# Changing a nanobody against a Parabacteroides nucleotidyltransferase family protein

The surface this nanobody covers is built from helices, a short strand and adjoining loops, with hydrophobic side chains lying among acidic and basic ones. It belongs to the target, a nucleotidyltransferase family protein from Parabacteroides. None of these binders has been made or tested, and structures and outcomes alike are computed.

Target sequence: MYIQQAIRKDVNRFTTICREHGIKTLYAFGSSVTDQFNPETSDIDLLVEMEDMEPMERGEKLLSLWDKLEAFFHRKVDLLTQKATTNPFLLQSINVTKLLLYDNQRKKVLI

Starting nanobody: QVQLVESGGGLVQPGRSLRLSCAASGYNLSRFEMAWYRQAPGKQRELVASINRRGITYYADSVKGRFTISRDNGKNTVYLQMNSLKPEDTAVYYCNVEIFDYWGQGTQVTVSS

Here is the predicted structure of the unmutated complex.
Amino acid sequence: MYIQQAIRKDVNRFTTICREHGIKTLYAFGSSVTDQFNPETSDIDLLVEMEDMEPMERGEKLLSLWDKLEAFFHRKVDLLTQKATTNPFLLQSINVTKLLLYDNQRKKVLI
Amino acid sequence: QVQLVESGGGLVQPGRSLRLSCAASGYNLSRFEMAWYRQAPGKQRELVASINRRGITYYADSVKGRFTISRDNGKNTVYLQMNSLKPEDTAVYYCNVEIFDYWGQGTQVTVSS
């Protein structure tokens, strides 16, 4: 799968990005984890859960994370949080395809 | 920091229309999923409509067919067109940036004869 191969090329950089931004978990979902992914045109869909922090700090870290992930993958990233799971189209895509990429409680990238 | 300002609320008779606007300053909204929520007195805030950056929309069943969410990225603004208003639509309406949980101040909509 494209996303796993992209992360494996530079696991240390990906892990550093996740650790620096106060992430509890990061999932990929949708076409990013299927054979439907087109390396030339597809966006990467990610679902993030952040550690508890002050709202201003959380907003700043989410913006930085988003930019760093787009730089890492060299393409647009759709970054979502748990609140977005109330959208039924997103919820169905997430439930069918969700793949855990990073878990802070396991202290590593899980691919 | 994002500042969101809702406008366009007011007092209207049942069956009439209002158009709400949500303008942002200090931040480009084009990347984000945007939503309208409402809260009636003594009730929990509920999702009314959302629109993602690609223009894909979602509506609560209670407003489907009557309300339309839209965005104009050139004006950095999100709209809620509310048609066929009912007394049950009476609430404070809030604009929200879904990923960051940023909220506007709200605009009052009152539907009453």

Residues are numbered sequentially along each chain, without an antibody numbering scheme. CDR1, CDR2 and CDR3 are the nanobody's binding loops, and the framework supports them. Each change is made to the best design so far and judged against it.

## Arg54→His

What happens when histidine replaces the binder's Arg54, in CDR2?

Prediction: The predicted effect is about neutral, so the starting design stays. Arginine forms salt bridges with target Asp43 and Asp78, and histidine hydrogen-bonds to the same pair. A hydrogen-bond donor may be enough for these acids, even without a full positive charge.

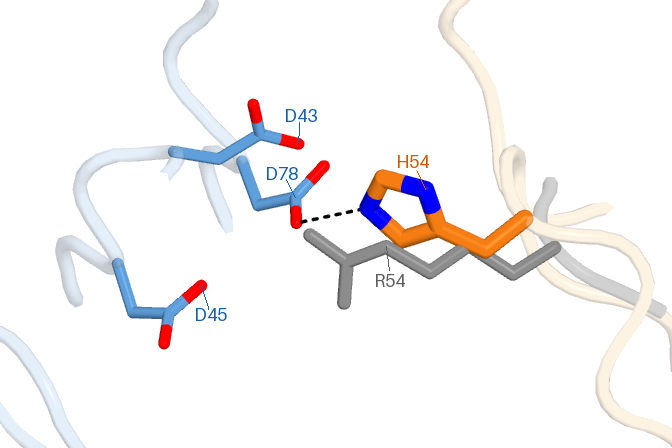
Arg54→His near target Asp43, Asp45 and Asp78, with the old side chain gray, the new one orange and target residues blue. These views use one predicted model apiece and draw its polar contacts as dashes; the text counts only contacts that most of the models share.

## Glu33→Arg

What comes of reversing the charge at binder position 33, in CDR1?

Prediction: The predicted effect is strongly positive, and this becomes the best design so far. Glutamate has no steady target contact, whereas arginine forms a salt bridge with target Asp78 and rests against target Leu80 and Leu90. Binder Arg54 loses its own bridge to Asp78. The gain may come both from the new contacts and from removing a negative charge near an acidic patch.

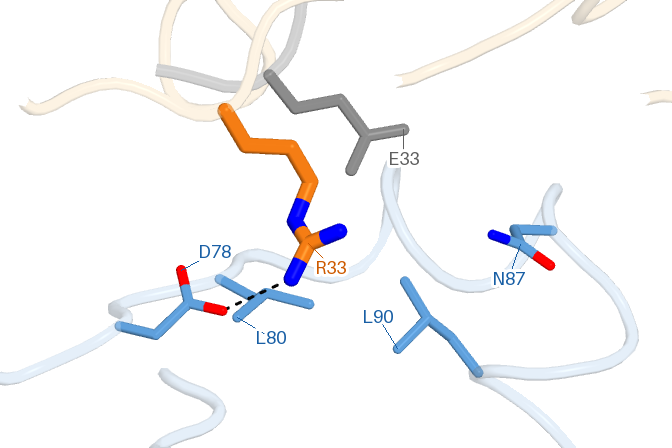
Glu33→Arg with target Asp78, Leu80, Asn87 and Leu90.

## Arg33→Ile

How does the design fare with isoleucine at that same CDR1 position?

Prediction: The change has a positive predicted effect, and Ile33 is carried forward. It keeps the packing against target Leu80 but gives up target Asp78 and Leu90. Binder Arg53 and Arg54 both gain bridges to Asp78, and Arg53 also trades target Glu70 for target Asp43. Position 33 therefore seems not to need a charge: a compact hydrophobic residue can cover the leucine and leave the acids to CDR2.

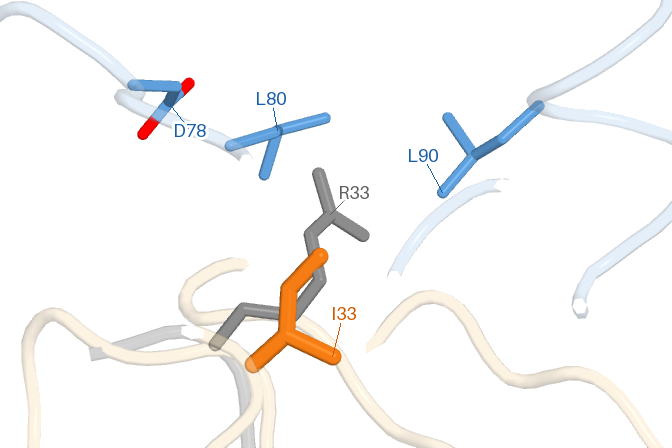
Arg33→Ile with target Asp78, Leu80 and Leu90.

## Phe100→Leu

What if the binder's aromatic Phe100, in CDR3, becomes leucine?

Prediction: The predicted effect is strongly negative, so phenylalanine stays. It lies against target Gly59 and Leu63, and its backbone hydrogen-bonds to target Lys83. Leucine keeps that packing and adds target Leu62, but lacks the hydrogen bond. Although binder Asp101 gains a bridge to Lys83, framework residues Tyr37 and Leu47 lose contacts at target Thr86 and Asn87. The ring may help set how the whole nanobody sits.

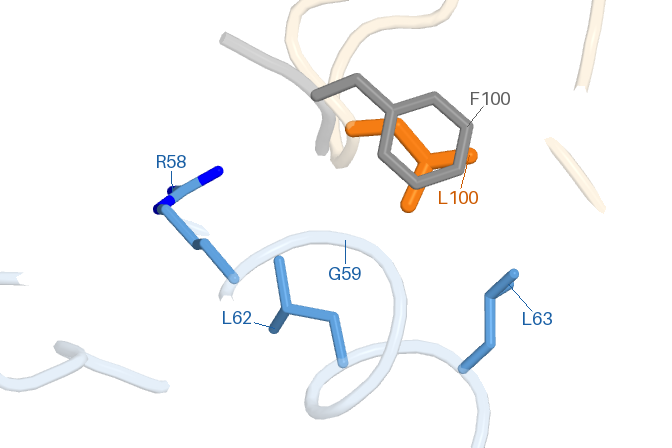
Phe100→Leu with target Arg58, Gly59, Leu62 and Leu63.

## Glu98→Asp

What does shortening the binder's Glu98, in CDR3, to aspartate do?

Prediction: A large negative effect is predicted, and the change is dropped. Both residues touch target Ala84 and hydrogen-bond to the target backbone at Thr81 and Ala84. Aspartate, however, loses the bond to the Thr81 side chain, and its own backbone bonds to Thr81 instead of target Lys83. With charge unchanged, glutamate's extra reach is the likely difference.

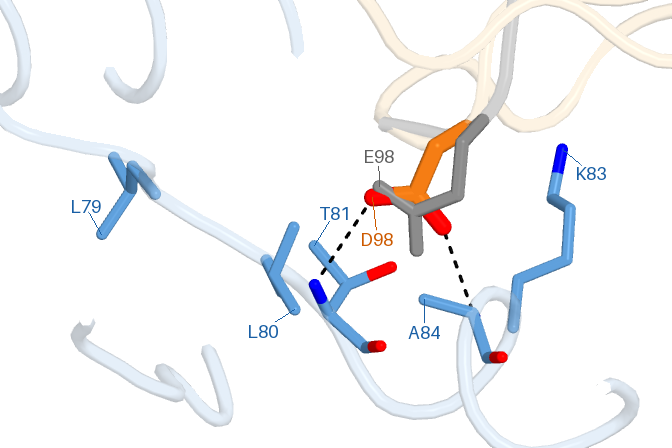
Glu98→Asp with target Leu79, Leu80, Thr81, Lys83 and Ala84.

## Tyr58→Asn

How does asparagine compare with the binder's Tyr58, in CDR2?

Prediction: Its predicted effect is strongly negative, and tyrosine remains. Tyrosine spreads over target Asn87, Pro88 and Phe89, while asparagine finds no lasting partner. Binder Glu98 also loses its backbone bond to target Lys83. Proline and phenylalanine offer good surfaces for an aromatic ring, and a short amide probably cannot cover them.

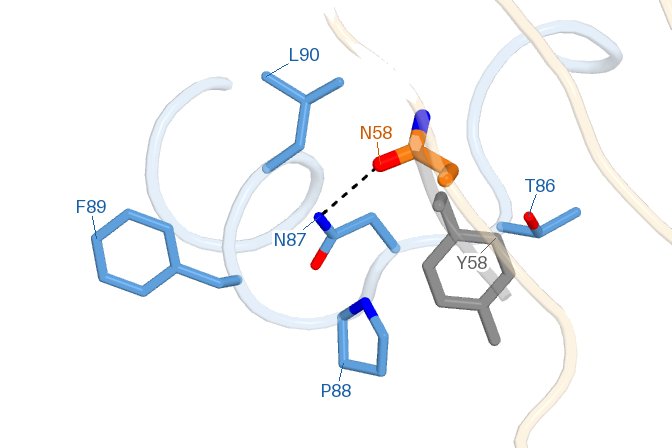
Tyr58→Asn with target Thr86, Asn87, Pro88, Phe89 and Leu90.

## Val97→Pro

What follows when proline takes the place of the binder's Val97, in CDR3?

Prediction: The predicted effect is negative and large, so valine is kept. Either residue only grazes target Lys83, but hydrogen bonds disappear elsewhere: from binder Asn96 to Lys83, binder Glu98 to the target Thr81 backbone, and binder Tyr37 to target Thr86. Proline restricts the backbone and lacks an amide hydrogen, so it may distort the base of the loop.

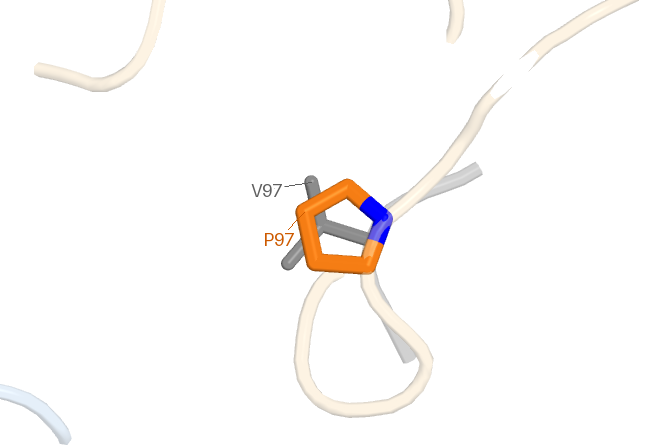
Val97→Pro, with no target residue close enough to be drawn.

## Asp101→Gln

What happens if the binder's Asp101, in CDR3, becomes an uncharged glutamine?

Prediction: This design is set aside with a strongly negative predicted effect. Aspartate's salt bridge with target Arg58 gives way to packing against target Lys83. New hydrogen bonds appear elsewhere, but binder Leu47, Arg54 and Tyr58 each lose a contact. An acid plausibly suits a position near two basic target residues.

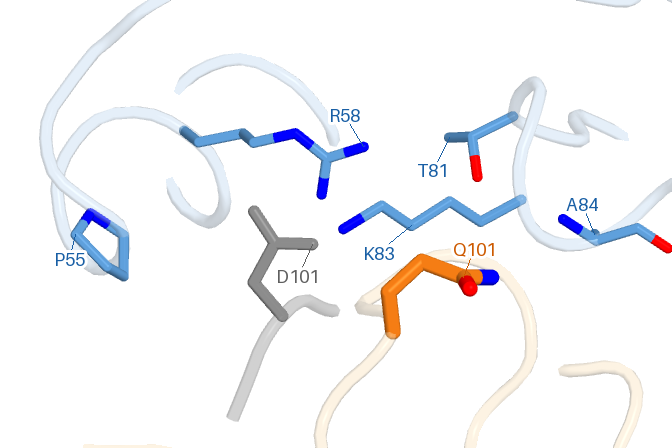
Asp101→Gln with target Pro55, Arg58, Thr81, Lys83 and Ala84.

## Ser50→Gly

What is the result of trimming the binder's Ser50, in CDR2, to glycine?

Prediction: The predicted effect is strongly negative, and the change is not kept. Serine only brushes target Asn87, and glycine makes no stable contact. Binder Tyr37 and Leu47 also let go of target Thr86, and binder Tyr58 of target Pro88. Serine may support these residues in a way that flexible glycine cannot.

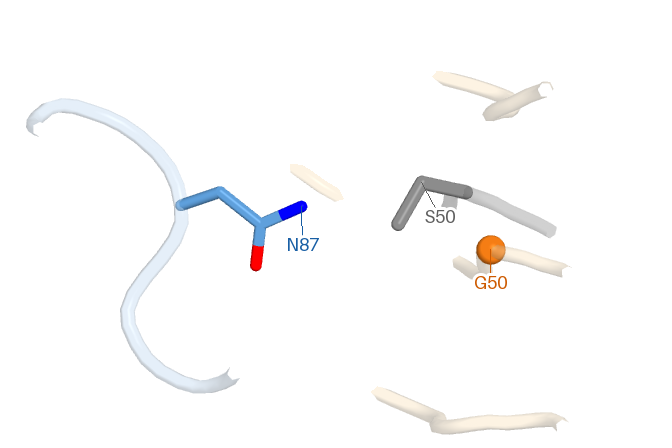
Ser50→Gly with target Asn87.

## Ile99→Leu

How does the design respond when the binder's Ile99, in CDR3, becomes its isomer leucine?

Prediction: A negative effect is predicted, so isoleucine stays. Both nestle against target Leu62, Trp66 and Leu79 and make a backbone hydrogen bond to target Arg58. The only difference is an added contact between binder Gln1 and target Met56, so the contacts do not explain the result.

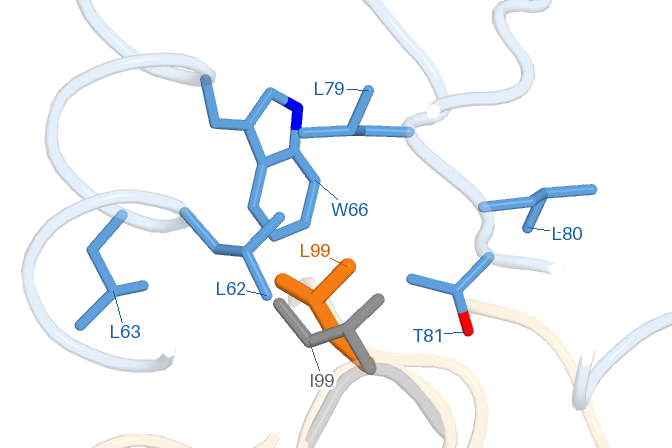
Ile99→Leu with target Leu62, Leu63, Trp66 and Leu79.

## Phe100→Thr

What does threonine do in place of the binder's Phe100, in CDR3?

Prediction: It has a large negative predicted effect and is discarded. Phenylalanine's packing on target Gly59 and Leu63 and its backbone bond to target Lys83 give way to glancing contact with target Arg58 and Gly59. The binder's framework also loses contacts at target Thr86 and Asn87. Threonine is probably too small and polar for this helix face.

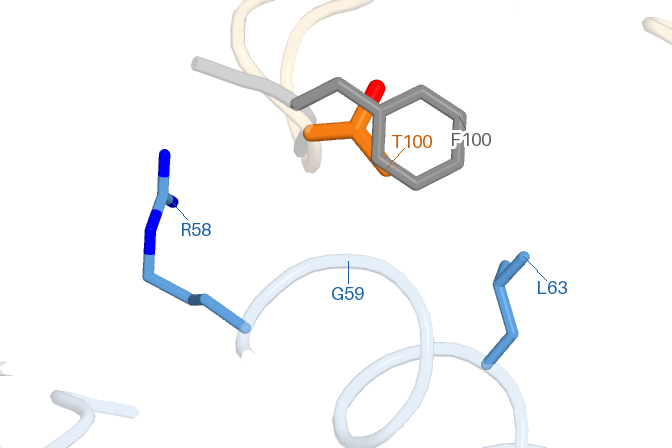
Phe100→Thr with target Arg58, Gly59 and Leu63.

## Asp101→Trp

What if tryptophan replaces the binder's Asp101, in CDR3?

Prediction: The predicted effect is strongly negative, leaving aspartate in place. Like glutamine, tryptophan leans on target Lys83 and forfeits the bridge to target Arg58. Binder Asn96 also loses its hydrogen bond to Lys83, and binder Glu98 its bonds to target Thr81. Lost charge may underlie both results, with bulk perhaps adding to the cost here.

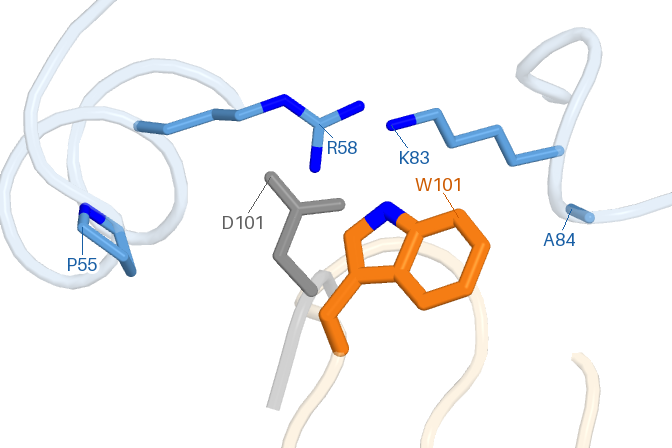
Asp101→Trp with target Pro55, Arg58, Lys83 and Ala84.

## Ser50→Asp

What comes of exchanging the binder's Ser50, in CDR2, for aspartate?

Prediction: The predicted effect is positive, and Asp50 joins Ile33 in the best design so far. Where serine scarcely reaches target Asn87, aspartate both hydrogen-bonds to it and packs against it, with no other contact altered. The longer side chain seems well placed to accept a bond from the asparagine's amide.

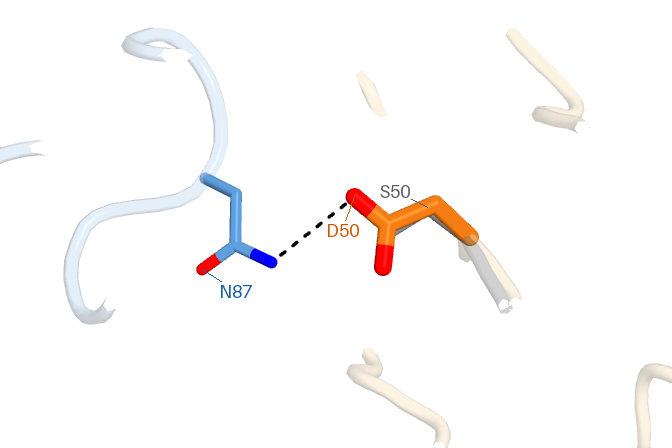
Ser50→Asp with target Asn87.

## Phe100→Leu again

How does leucine at binder position 100, in CDR3, fare in this background?

Prediction: Once more the predicted effect is strongly negative, and Phe100 is retained. Leucine touches target Leu62 and Leu63 but loses target Gly59 and the backbone bond to target Lys83. Binder Asn96 and Glu98 lose their bonds to that lysine too, though binder Asp101 gains a bridge to it. Again, removing the ring appears to unsettle other contacts.

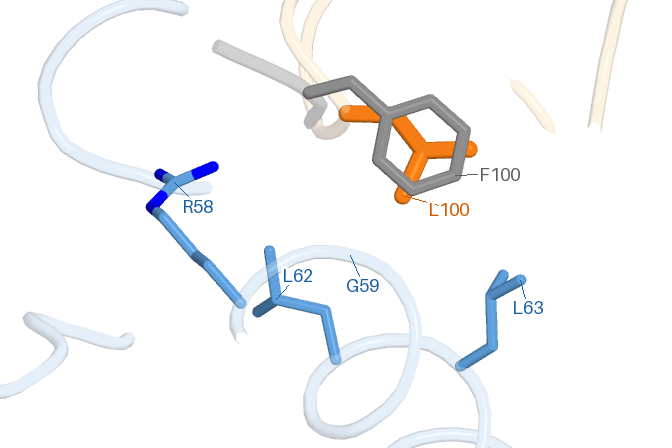
Phe100→Leu with target Arg58, Gly59, Leu62 and Leu63.

## Asn96→Glu

What happens when the binder's Asn96, in CDR3, becomes glutamate?

Prediction: The change is negative in its predicted effect and is not carried forward. A hydrogen bond to target Lys83 becomes a salt bridge with packing, and binder Asp101 gains bridges to target Arg58 and Lys83. Binder Asp50 stops packing against target Asn87. These mostly favorable-looking shifts do not readily explain the outcome.

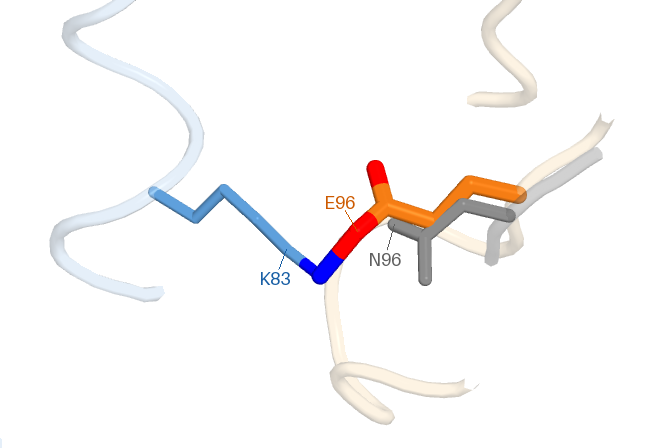
Asn96→Glu with target Lys83.

## Phe100→Met

How does methionine compare with the binder's Phe100, in CDR3?

Prediction: A strongly negative effect is predicted, so phenylalanine remains. Methionine preserves the contact with target Leu63 and the backbone bond to target Lys83, but not the packing on target Gly59. Binder Asp50 and Arg54 each lose a contact as well. Keeping the backbone bond is evidently not enough, which points to the ring's flat, rigid shape.

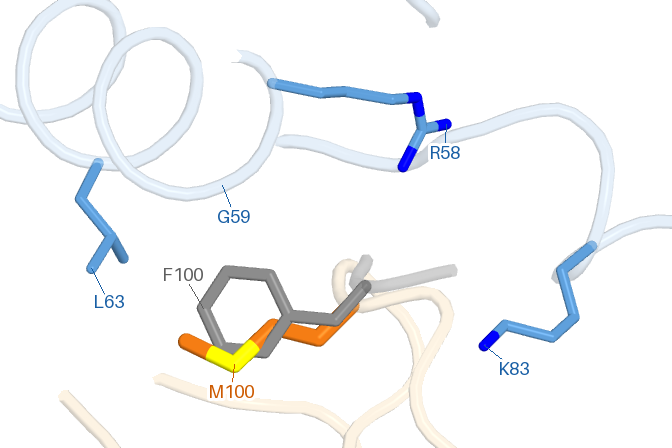
Phe100→Met with target Arg58, Gly59, Leu63 and Lys83.

## Asp50→Asn

What follows from turning the binder's Asp50, in CDR2, into its amide, asparagine?

Prediction: The predicted effect is large and negative, and aspartate stays. Asparagine loses both the hydrogen bond and the packing with target Asn87. Binder Tyr37, Leu47 and Tyr58 also lose contacts with target Thr86, Asn87 and Phe89, respectively. Since the two side chains are similar in size, the carboxylate's strength as a hydrogen-bond acceptor probably matters.

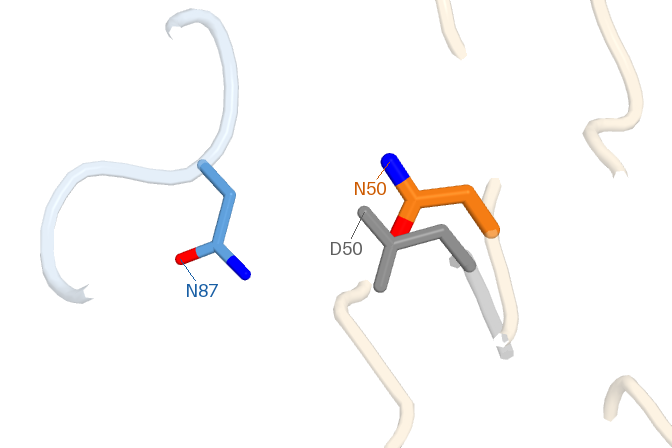
Asp50→Asn with target Asn87.

## Arg54→Phe

What does phenylalanine do in place of the binder's Arg54, in CDR2?

Prediction: Its predicted effect is strongly negative, so arginine is kept. Arginine bridges target Asp43 and Asp78, but the new design cannot be placed reliably on the target, leaving its contacts unknown. Unlike arginine or histidine, phenylalanine has no side-chain donor to offer these acids, which may account for the result.

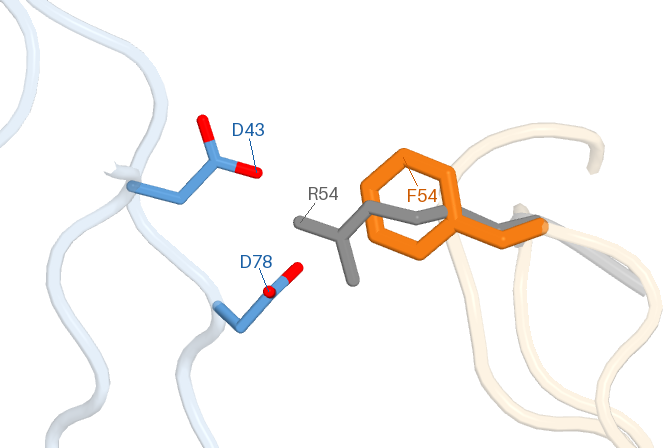
Arg54→Phe laid onto the earlier design's pose, with target Asp43 and Asp78.

## The final design

The best design overall carries Glu33→Ile, reached by way of arginine, and Ser50→Asp. Relative to the start, the predicted effect is strongly positive, and the interface is modelled with confidence.

Final nanobody: QVQLVESGGGLVQPGRSLRLSCAASGYNLSRFIMAWYRQAPGKQRELVADINRRGITYYADSVKGRFTISRDNGKNTVYLQMNSLKPEDTAVYYCNVEIFDYWGQGTQVTVSS

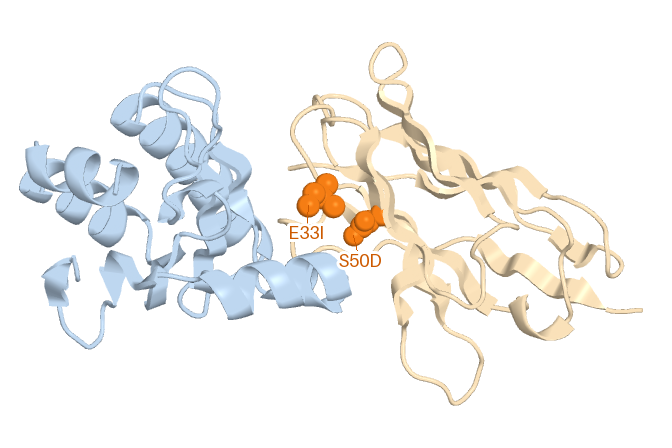
The final complex, with the target pale blue, the binder pale orange and side chains that differ from the start as orange spheres.

## What does this target want from a binder?

The predictions favor hydrophobic cover for the target's helix face around Gly59, Leu62, Leu63 and Trp66. Binder Ile99 and Phe100 supply it, with Tyr27, Arg31 and Phe32 alongside, though those three are never varied. Isoleucine is preferred to leucine at 99, and phenylalanine to leucine, methionine or threonine at 100. Elsewhere, the predictions favor a compact hydrophobic residue at binder position 33 against target Leu80, and tyrosine at 58 over target Pro88 and Phe89.

Among the binder's polar residues, they favor Asp50 for target Asn87, Asn96 for target Lys83, and the full length of Glu98 for target Thr81. Binder position 54 appears to need a donor, arginine or histidine, for target Asp43 and Asp78. Aspartate is favored at binder position 101, although its salt bridges come and go between models.

The predictions argue against proline at binder position 97 and glycine at 50, even though the residues they replace hardly touch the target. They also caution against assuming that a similar side chain is interchangeable, or that an added salt bridge improves a design.